A nanobody against an ATP cone protein from Sarcina

The target is an ATP cone domain-containing protein from Sarcina, and the sequence used here may be just one domain of it. The site is a partly acidic surface made of helices and two adjoining loops. The structures and binding effects described below may be plausible, but all are computed and none has been measured.

Target sequence: MQVRKRNGFIRNFKTIKIEHSIINSANDVGIFLTESDIKLLVHEILYMITKVHKDSLSRVISTYELKGMVYCALINEGFSEVAESYMDIAFRKYS

Starting nanobody: DVQLVESGGGLVQPGGSLRLSCAASESISRINALAWYRQGPGEQRELVAVIRSTRPNVYADSVKGRFTISRDNAKNMVYLLMSNLRPEDTAVYYCNRRGYNPWGQGTQVTVSS

In silico complex, binder last:
């Protein structure tokens, strides 16, 4: 699966980048994430991606779409303050 | 600002059962997820079970089929029913809003013959 960056370049999808973003957002609001918390969040994000793009040969998603899915996973898992921190960081570059 | 106080721990023999309780200082009805974590001697804190309002409960592989998380919003309580306890379940158990500070004091569970 690949991600279209805001500059138009396409890169391979890497869960480690998502993990780092989530951890950074959690640190900004003083929230501790266990290894299992992070694994569960990543699993929920991948689940959302597969639901949207299942059976599509085109597996390119925009960084906006990916960041929106990360936000929704954080909300659903009860990390609302982390989600708000993530949203502020993730989308301020596009305003 | 929600404080969570754990109780119900104790000494139990292998194969025994315990029910842990978590009393909240405020209403938990609007909290999307609540969790039990545990920390064994010399170990890092690990996730045990999560109760979520929009998705099924999640359990660590090591406790699946033996532990049940539940909540009573009217009483502002979260529970962890532990059955068929094993020595490796020995830990301090914490109730928490998925890593939010502050953590409670926890409740000690010791499984030993």
């Amino acid at each position: 699966m690949q991600v279209r960056k805001r500059n138009g370049f396409i890169r391979n999808f890497k869960t480690i980048k998502i993990e780092h973003s989530i951890i950074n957002s959690a640190n900004d609001v003083g929230i501790f994430l266990t290894e299992s918390d992070i694994k569960l969040l990543v699993h929920e994000i991948l689940y959302m991606i597969t639901k949207v793009h299942k059976d599509s040969l085109s597996r390119v998603i925009s960084t906006y779409e990916l960041k929106g899915m990360v936000y929704c996973a954080l909300i659903n898992e009860g990390f609302s303050e982390v989600a708000e921190s993530y949203m502020d960081i993730a989308f301020r570059k596009y305003s | 600002d929600v404080q969570l106080v754990e109780s119900g721990g104790g000494l139990v023999q292998p194969g025994g059962s315990l029910r842990l309780s978590c009393a909240a200082s405020e209403s938990i009805s609007r909290i999307n997820a609540l969790a039990w974590y545990r920390q064994g001697p010399g170990e890092q804190r690990e996730l045990v079970a999560v109760i979520r309002s929009t998705r099924p409960n999640v359990y660590a592989d090591s406790v699946k089929g033996r532990f049940t998380i539940s909540r009573d919003n009217a009483k502002n309580m979260v529970y962890l029913l532990m059955s068929n306890l094993r020595p490796e379940d020995t830990a301090v158990y914490y109730c928490n809003r998925r890593g939010y500070n502050p953590w409670g004091q926890g409740t000690q569970v010791t499984v030993s013959s």

Residues are numbered sequentially along each chain, not by an antibody scheme. One side of the target's site runs from the loop at G30 to T34 into a helix carrying S36, D37 and L40. The other runs from the helical I75 to E77, through a turn at G78 and F79, to S80 and E81 in the next helix.

The starting nanobody uses all three CDR loops and part of its framework. In CDR1, N32 hydrogen-bonds to the backbone of target I75 and A33 rests on E77. Framework Y37 meets target T34 and D37, and L47 lies against S36. CDR2 contributes R52, R55 and V58, and CDR3 contributes R98 and N101. Each variant is built on the best design so far, called the reference, and compared with it. All changes are in the nanobody.

1. R55→G removes a CDR2 side chain that forms a salt bridge with target E44 and lies against Y47. The modelled interaction gets weaker, and the reference stays. The variant has no reliable placement on the target, so its contacts cannot be read. The starting design may depend on the arginine's charge and reach, or glycine may leave this loop too flexible.

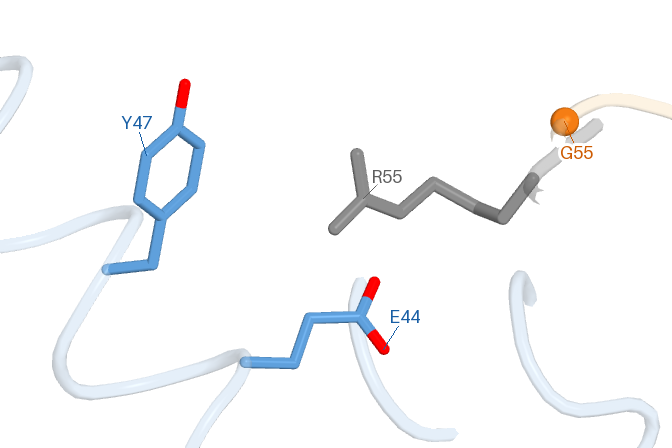
R55→G beside target E44 and Y47, with the old side chain in gray, the new residue in orange and the target's residues in blue. Each close-up shows one of several predicted models, with close polar atoms joined by dashes; the text goes by what most predictions agree on, which may be fewer bonds.

2. G99→Y puts a large ring into CDR3, where the glycine only grazes target I31. The modelled interaction becomes much weaker, and the change is dropped. No dependable pose emerges. Glycine fits tight spaces and allows backbone angles that other residues resist, so tyrosine probably crowds the site or distorts the loop. A residue with little contact is not necessarily next to free space.

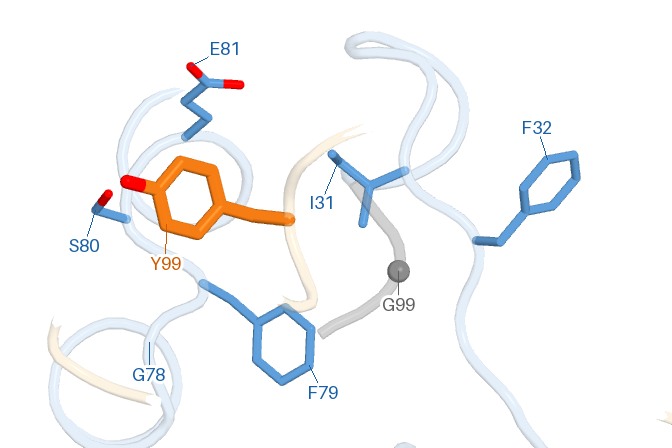
G99→Y, with the variant laid onto the earlier design's pose, near target I31, F32 and G78 to E81.

3. N101→S shortens a CDR3 residue that hydrogen-bonds to the backbone of target G30. The modelled interaction is essentially unchanged, so N101 stays. Serine makes no consistent contact with the target, which suggests that the original bond is worth little. That is common at the edge of an interface, where water offers equally good partners.

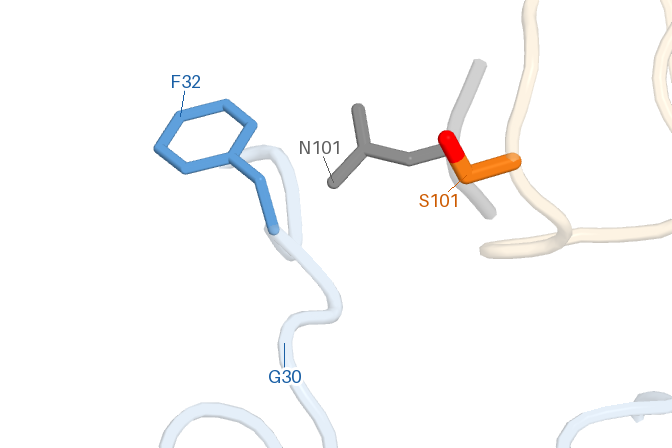
N101→S near target G30 and F32.

4. N101→Q keeps the amide that bonds to the target's G30 backbone but sets it one carbon farther out. This variant has a weaker modelled interaction and is set aside. It cannot be placed with confidence. Since serine gives up the bond at no evident cost, the trouble more likely lies in accommodating the longer side chain.

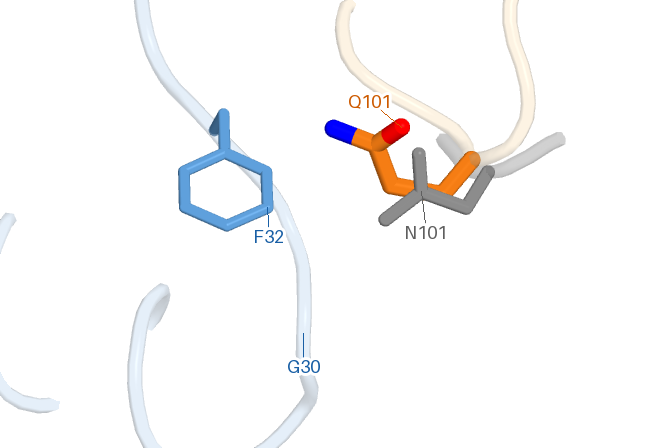
N101→Q near target G30 and F32.

5. T54→I replaces a small polar CDR2 residue, in faint contact with target N76, with a hydrophobic one. The modelled interaction holds level, and the reference keeps T54. Isoleucine also only brushes N76. A hydrophobic side chain helps mainly when it is buried, and this one appears to find nothing to cover.

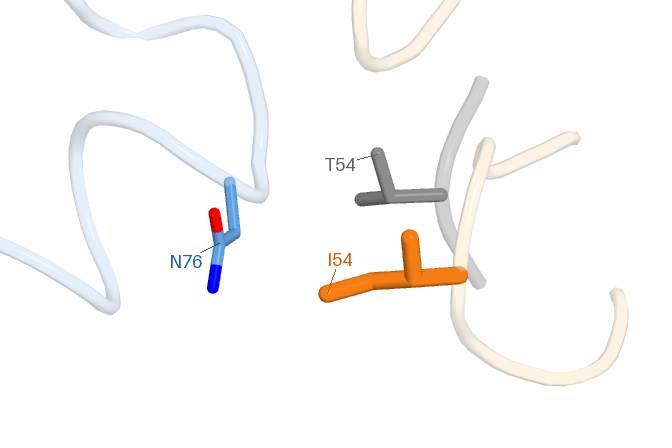
T54→I next to target N76.

6. R98→E reverses the charge of a CDR3 residue that forms salt bridges with target D37 and E77 and rests on F79. The modelled interaction stays about the same, and R98 is retained. The glutamate has different partners: it lies against target I31 and G78 to E81, and hydrogen-bonds to the S80 side chain and the backbone of S80, E81 and V82. The start of a helix exposes backbone NH groups that suit a carboxylate. These bonds may make up for the lost salt bridges and for the like charge of nearby E81. Similar outcomes can hide quite different contacts.

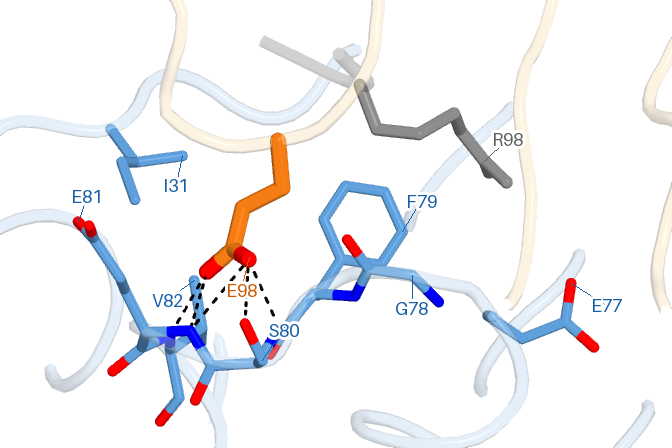
R98→E among target I31 and E77 to V82.

7. R55→A trades the CDR2 arginine's contacts with target E44 and Y47 for a methyl group. The result is a weaker modelled interaction, and the reference stands. No convincing pose is found. Alanine is less flexible than glycine yet also loses ground, so the missing arginine contacts are the likelier explanation for both results in this reference.

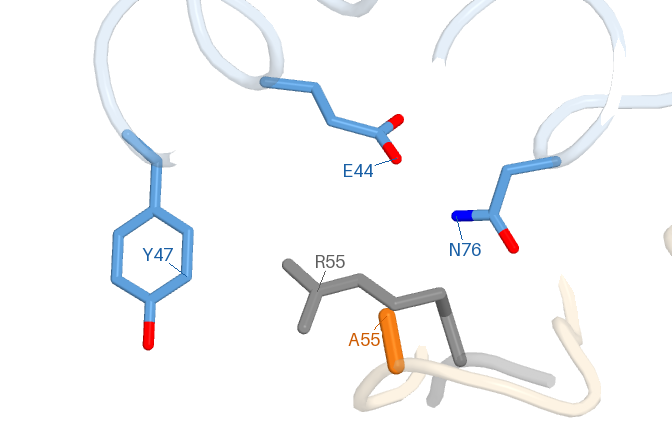
R55→A near target E44, Y47 and N76.

8. V58→S swaps a hydrophobic CDR2 residue that sits against target L40 for a small polar one. There is no appreciable change in the modelled interaction, and V58 stays. Serine has no lasting target contact, while nanobody L47 exchanges its packing against target S36 for a backbone hydrogen bond to it. Either the valine contributes little or the new bond offsets its loss.

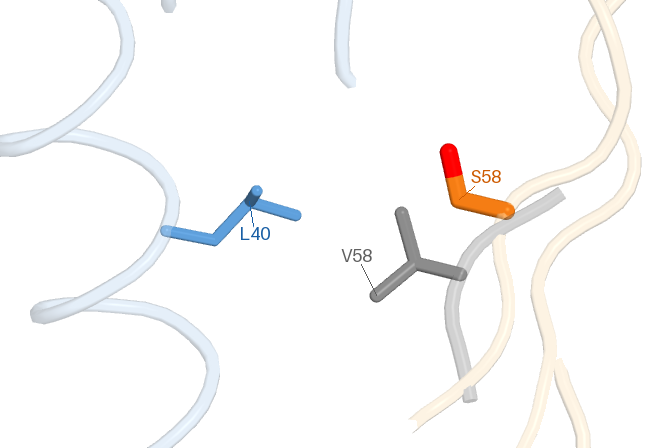
V58→S beside target L40.

9. Y100→R places a positive charge in CDR3, where the tyrosine just reaches target E81. The modelled interaction gets stronger, and this variant becomes the reference. The arginine forms a salt bridge with E81, hydrogen-bonds to S80 and packs against I31 and E81. The gain probably comes from using the whole side chain, with a long stem for packing and a charged tip for the acid and the hydroxyl.

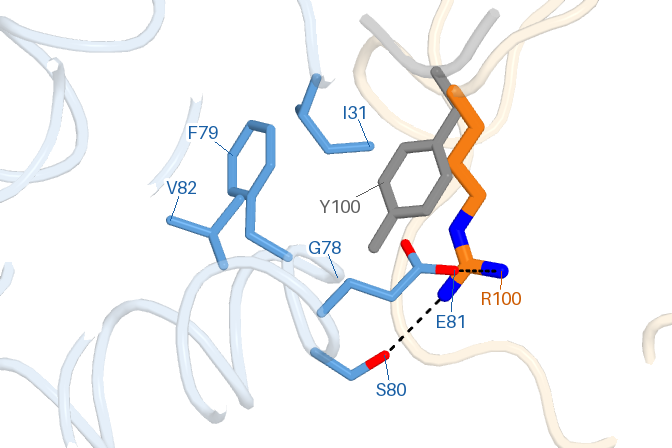
Y100→R among target I31 and G78 to V82.

10. T54→R adds an arginine to CDR2, at a position with no consistent target contact in the current reference. The modelled interaction weakens, so T54 is kept. The arginine finds no steady partner either, and two contacts disappear elsewhere: nanobody A33 with target E77, and nanobody R55 with target Y47. An extra charge close to R52 and R55 may disturb the loop. An acidic target does not favor positive charge everywhere.

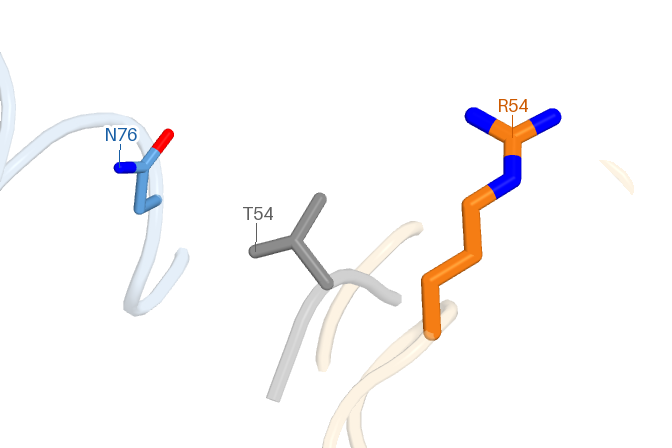
T54→R near target N76.

11. R98→L puts a hydrophobic residue in place of the CDR3 arginine, which now bridges target D37 and E77, bonds to the E77 backbone and lies on G78 and F79. With leucine the modelled interaction gets weaker, and the change is not kept. The nanobody adopts a different pose, in which L98 meets target G68, Y71 and M87 and forms a backbone-to-backbone hydrogen bond with M69. Leucine can replace neither arginine's polar bonds nor those that glutamate makes, which may be why the original pose is lost.

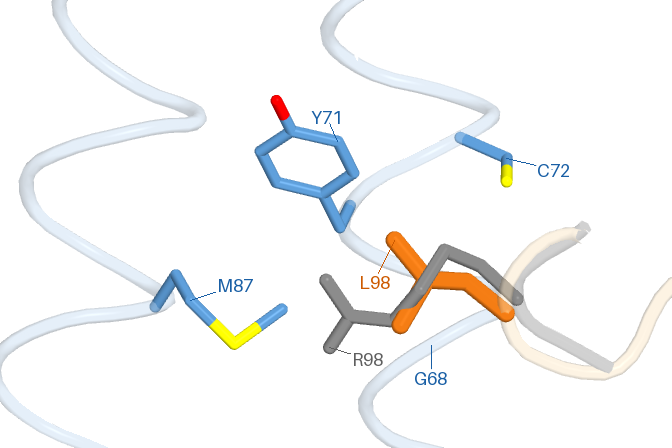
R98→L, with the old binder laid onto the new pose, near target G68, Y71, C72 and M87.

12. R52→H shortens a CDR2 residue that forms salt bridges with target E44 and E77 and packs against E77. A stronger modelled interaction follows, making this the new reference, with both H52 and R100. Histidine still lies against E77 and hydrogen-bonds to it, but does not reach E44. Nanobody R55 moves from target Y47 to N76, R100 gains a bond to the target's G78 backbone, and A33 leaves E77. The compact ring may let the nanobody settle more closely. The A33 and Y47 contacts also vanish in variant 10, so their loss alone does not decide the outcome.

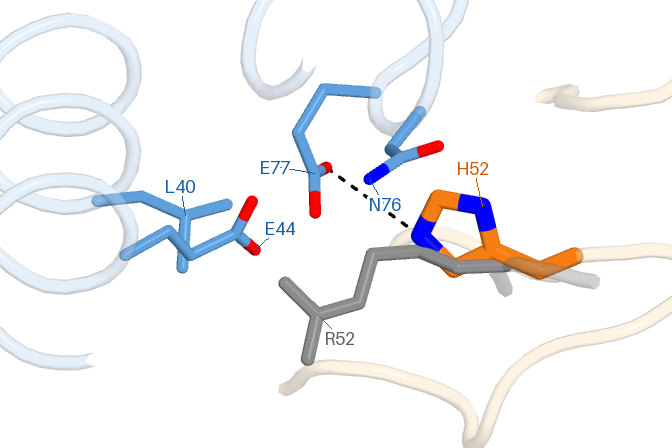
R52→H near target L40, E44, N76 and E77.

13. R98→W substitutes a bulky ring for the CDR3 arginine that pairs with target D37 and E77 and rests on G78 and F79. The modelled interaction gets far weaker, and R98 remains. The variant has no trustworthy pose. Tryptophan cannot form salt bridges and is probably too broad for the space. Together with leucine and glutamate, it suggests that this position needs a flexible side chain with a strongly polar tip.

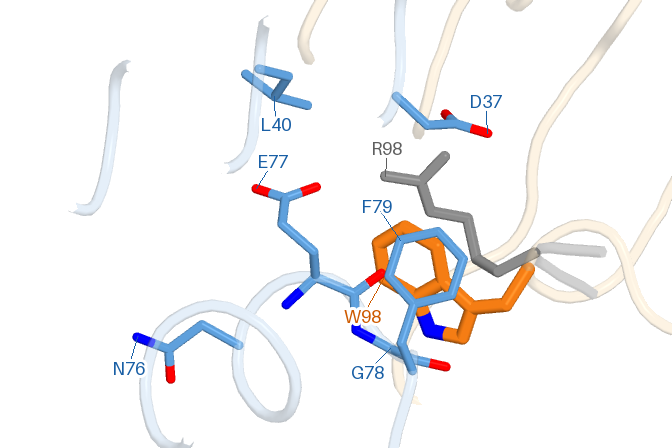
R98→W, with the variant laid onto the earlier design's pose, near target D37, L40 and N76 to F79.

14. R100→Y and N101→D alter adjacent CDR3 residues. R100 packs on target I31, bonds to S80 and the G78 backbone, and pairs with E81, while N101 now only skims G30. Together the changes leave the modelled interaction much weaker, and neither is kept. Y100 touches I31 and E81 without the polar bonds, and D101 stays marginal at G30. Framework R45 and W103 both lose target F32, although A33 regains E77. Losing R100 probably matters, given variant 9, but the aspartate's share cannot be separated out.

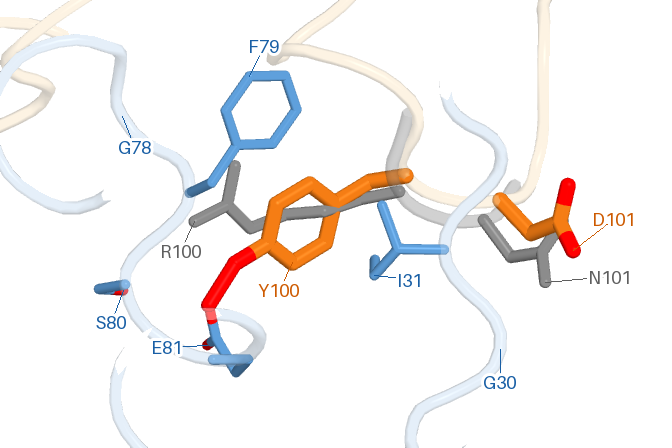
R100→Y and N101→D near target G30, I31 and G78 to E81.

15. R55→G and V58→Y both fall in CDR2, where R55 pairs with target E44 and rests on N76, and V58 sits against L40. The modelled interaction grows stronger, and both changes pass into the reference. G55 has no steady target contact, while Y58 packs on L40, plausibly covering more of it than valine does. R55→G alone is unfavorable in variant 1, but H52 and R100 have arrived since then. The tyrosine may outweigh a loss, or the arginine may no longer be needed. Neither change can be credited by itself.

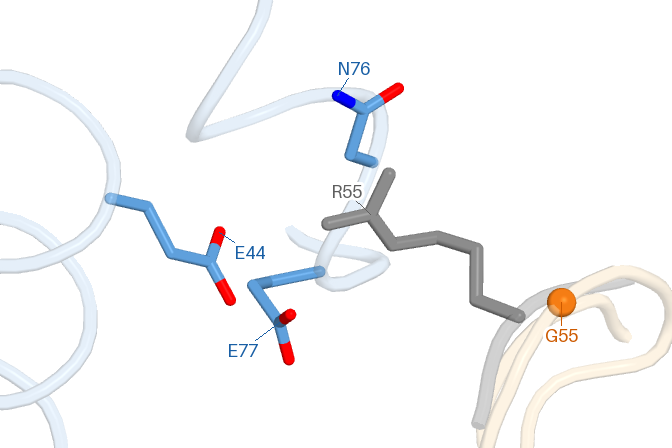
R55→G near target E44, N76 and E77.

16. Y58→P and N101→R change the CDR2 ring that lies on target L40 and the CDR3 residue that grazes G30. The pair makes the modelled interaction weaker and is discarded. Proline still touches L40 and arginine hydrogen-bonds to the G30 backbone, but nanobody L47 loses its backbone bond to target S36. Proline's smaller surface and constrained backbone could be responsible, as could a long side chain at 101.

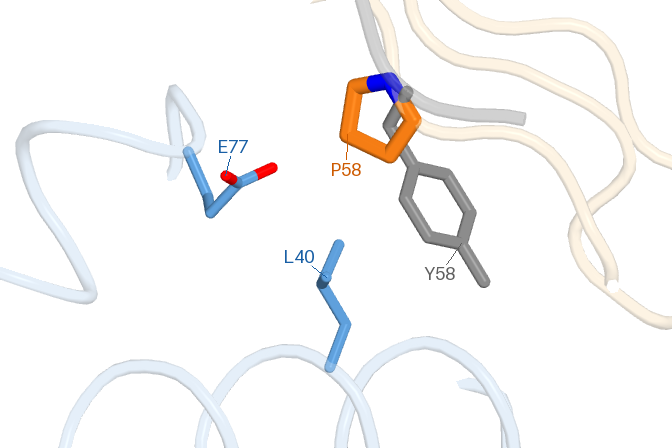
Y58→P near target L40 and E77.

17. N101→S is tested on the present reference, where the CDR3 asparagine has only a faint contact with target G30. The modelled interaction hardly moves, and N101 stays. As in variant 3, serine has no regular target partner. The same result in two backgrounds supports the view that this side chain adds little directly.

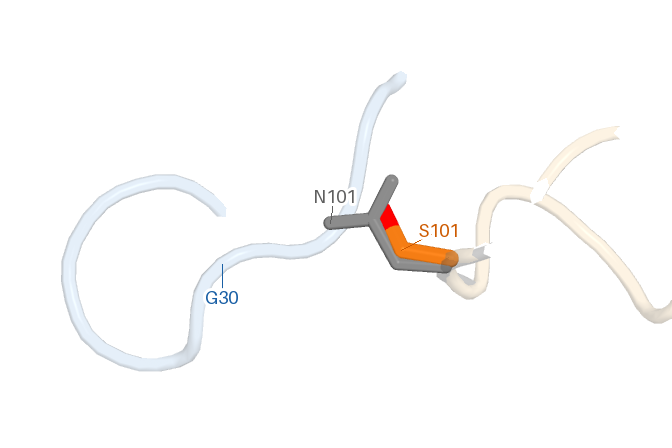
N101→S beside target G30.

18. N101→T brings a branched side chain to the same CDR3 position at the edge of target G30. Here the modelled interaction gets much weaker, and the reference is unchanged. Threonine grazes G30 just as asparagine does, so the contacts do not explain the loss. It differs from serine by a single methyl group, and branching so near the backbone may bias the shape of the loop.

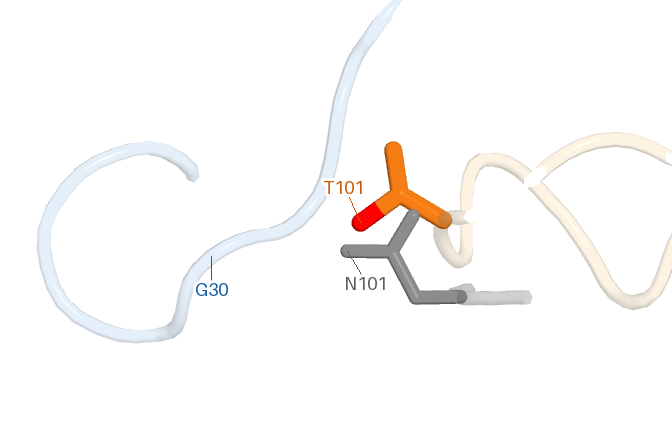
N101→T beside target G30.

The best design overall is variant 15, which carries R52→H, R55→G, V58→Y and Y100→R. Its modelled interaction is much stronger than that of the starting nanobody, and its interface is predicted with confidence.

Final nanobody: DVQLVESGGGLVQPGGSLRLSCAASESISRINALAWYRQGPGEQRELVAVIHSTGPNYYADSVKGRFTISRDNAKNMVYLLMSNLRPEDTAVYYCNRRGRNPWGQGTQVTVSS

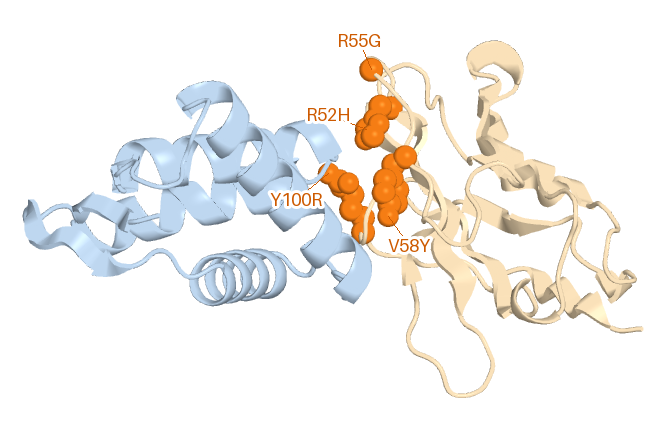
The whole final complex, with the target in pale blue, the nanobody in pale orange and the side chains that differ from the start as orange spheres.

The predictions favor a binder that meets this target's acids with well-placed polar side chains. In CDR3, arginine at 98 spans target D37 and E77, and arginine at 100 engages E81, S80 and the G78 backbone. Glutamate at 98 is a comparable alternative in the starting design. Between the arginines, glycine at 99 forms a backbone hydrogen bond with target F32. In CDR2, histidine is preferred to arginine at 52, facing E77, and tyrosine at 58 covers L40, though it is favored only as tested, together with glycine at 55.

The remaining contacts come from positions that are never varied, so their needs are untested. Nanobody N32 bonds to the target's I75 backbone, Y37 meets T34 and D37, L47 bonds through its backbone to S36, and R45 and W103 pack on F32.

The predictions argue against hydrophobic residues at 98, a bulky ring at 99, an unpartnered arginine at 54, and trimming R55 on its own in the starting design. At 101 they favor asparagine or serine over glutamine and especially threonine, even though that position scarcely touches the target.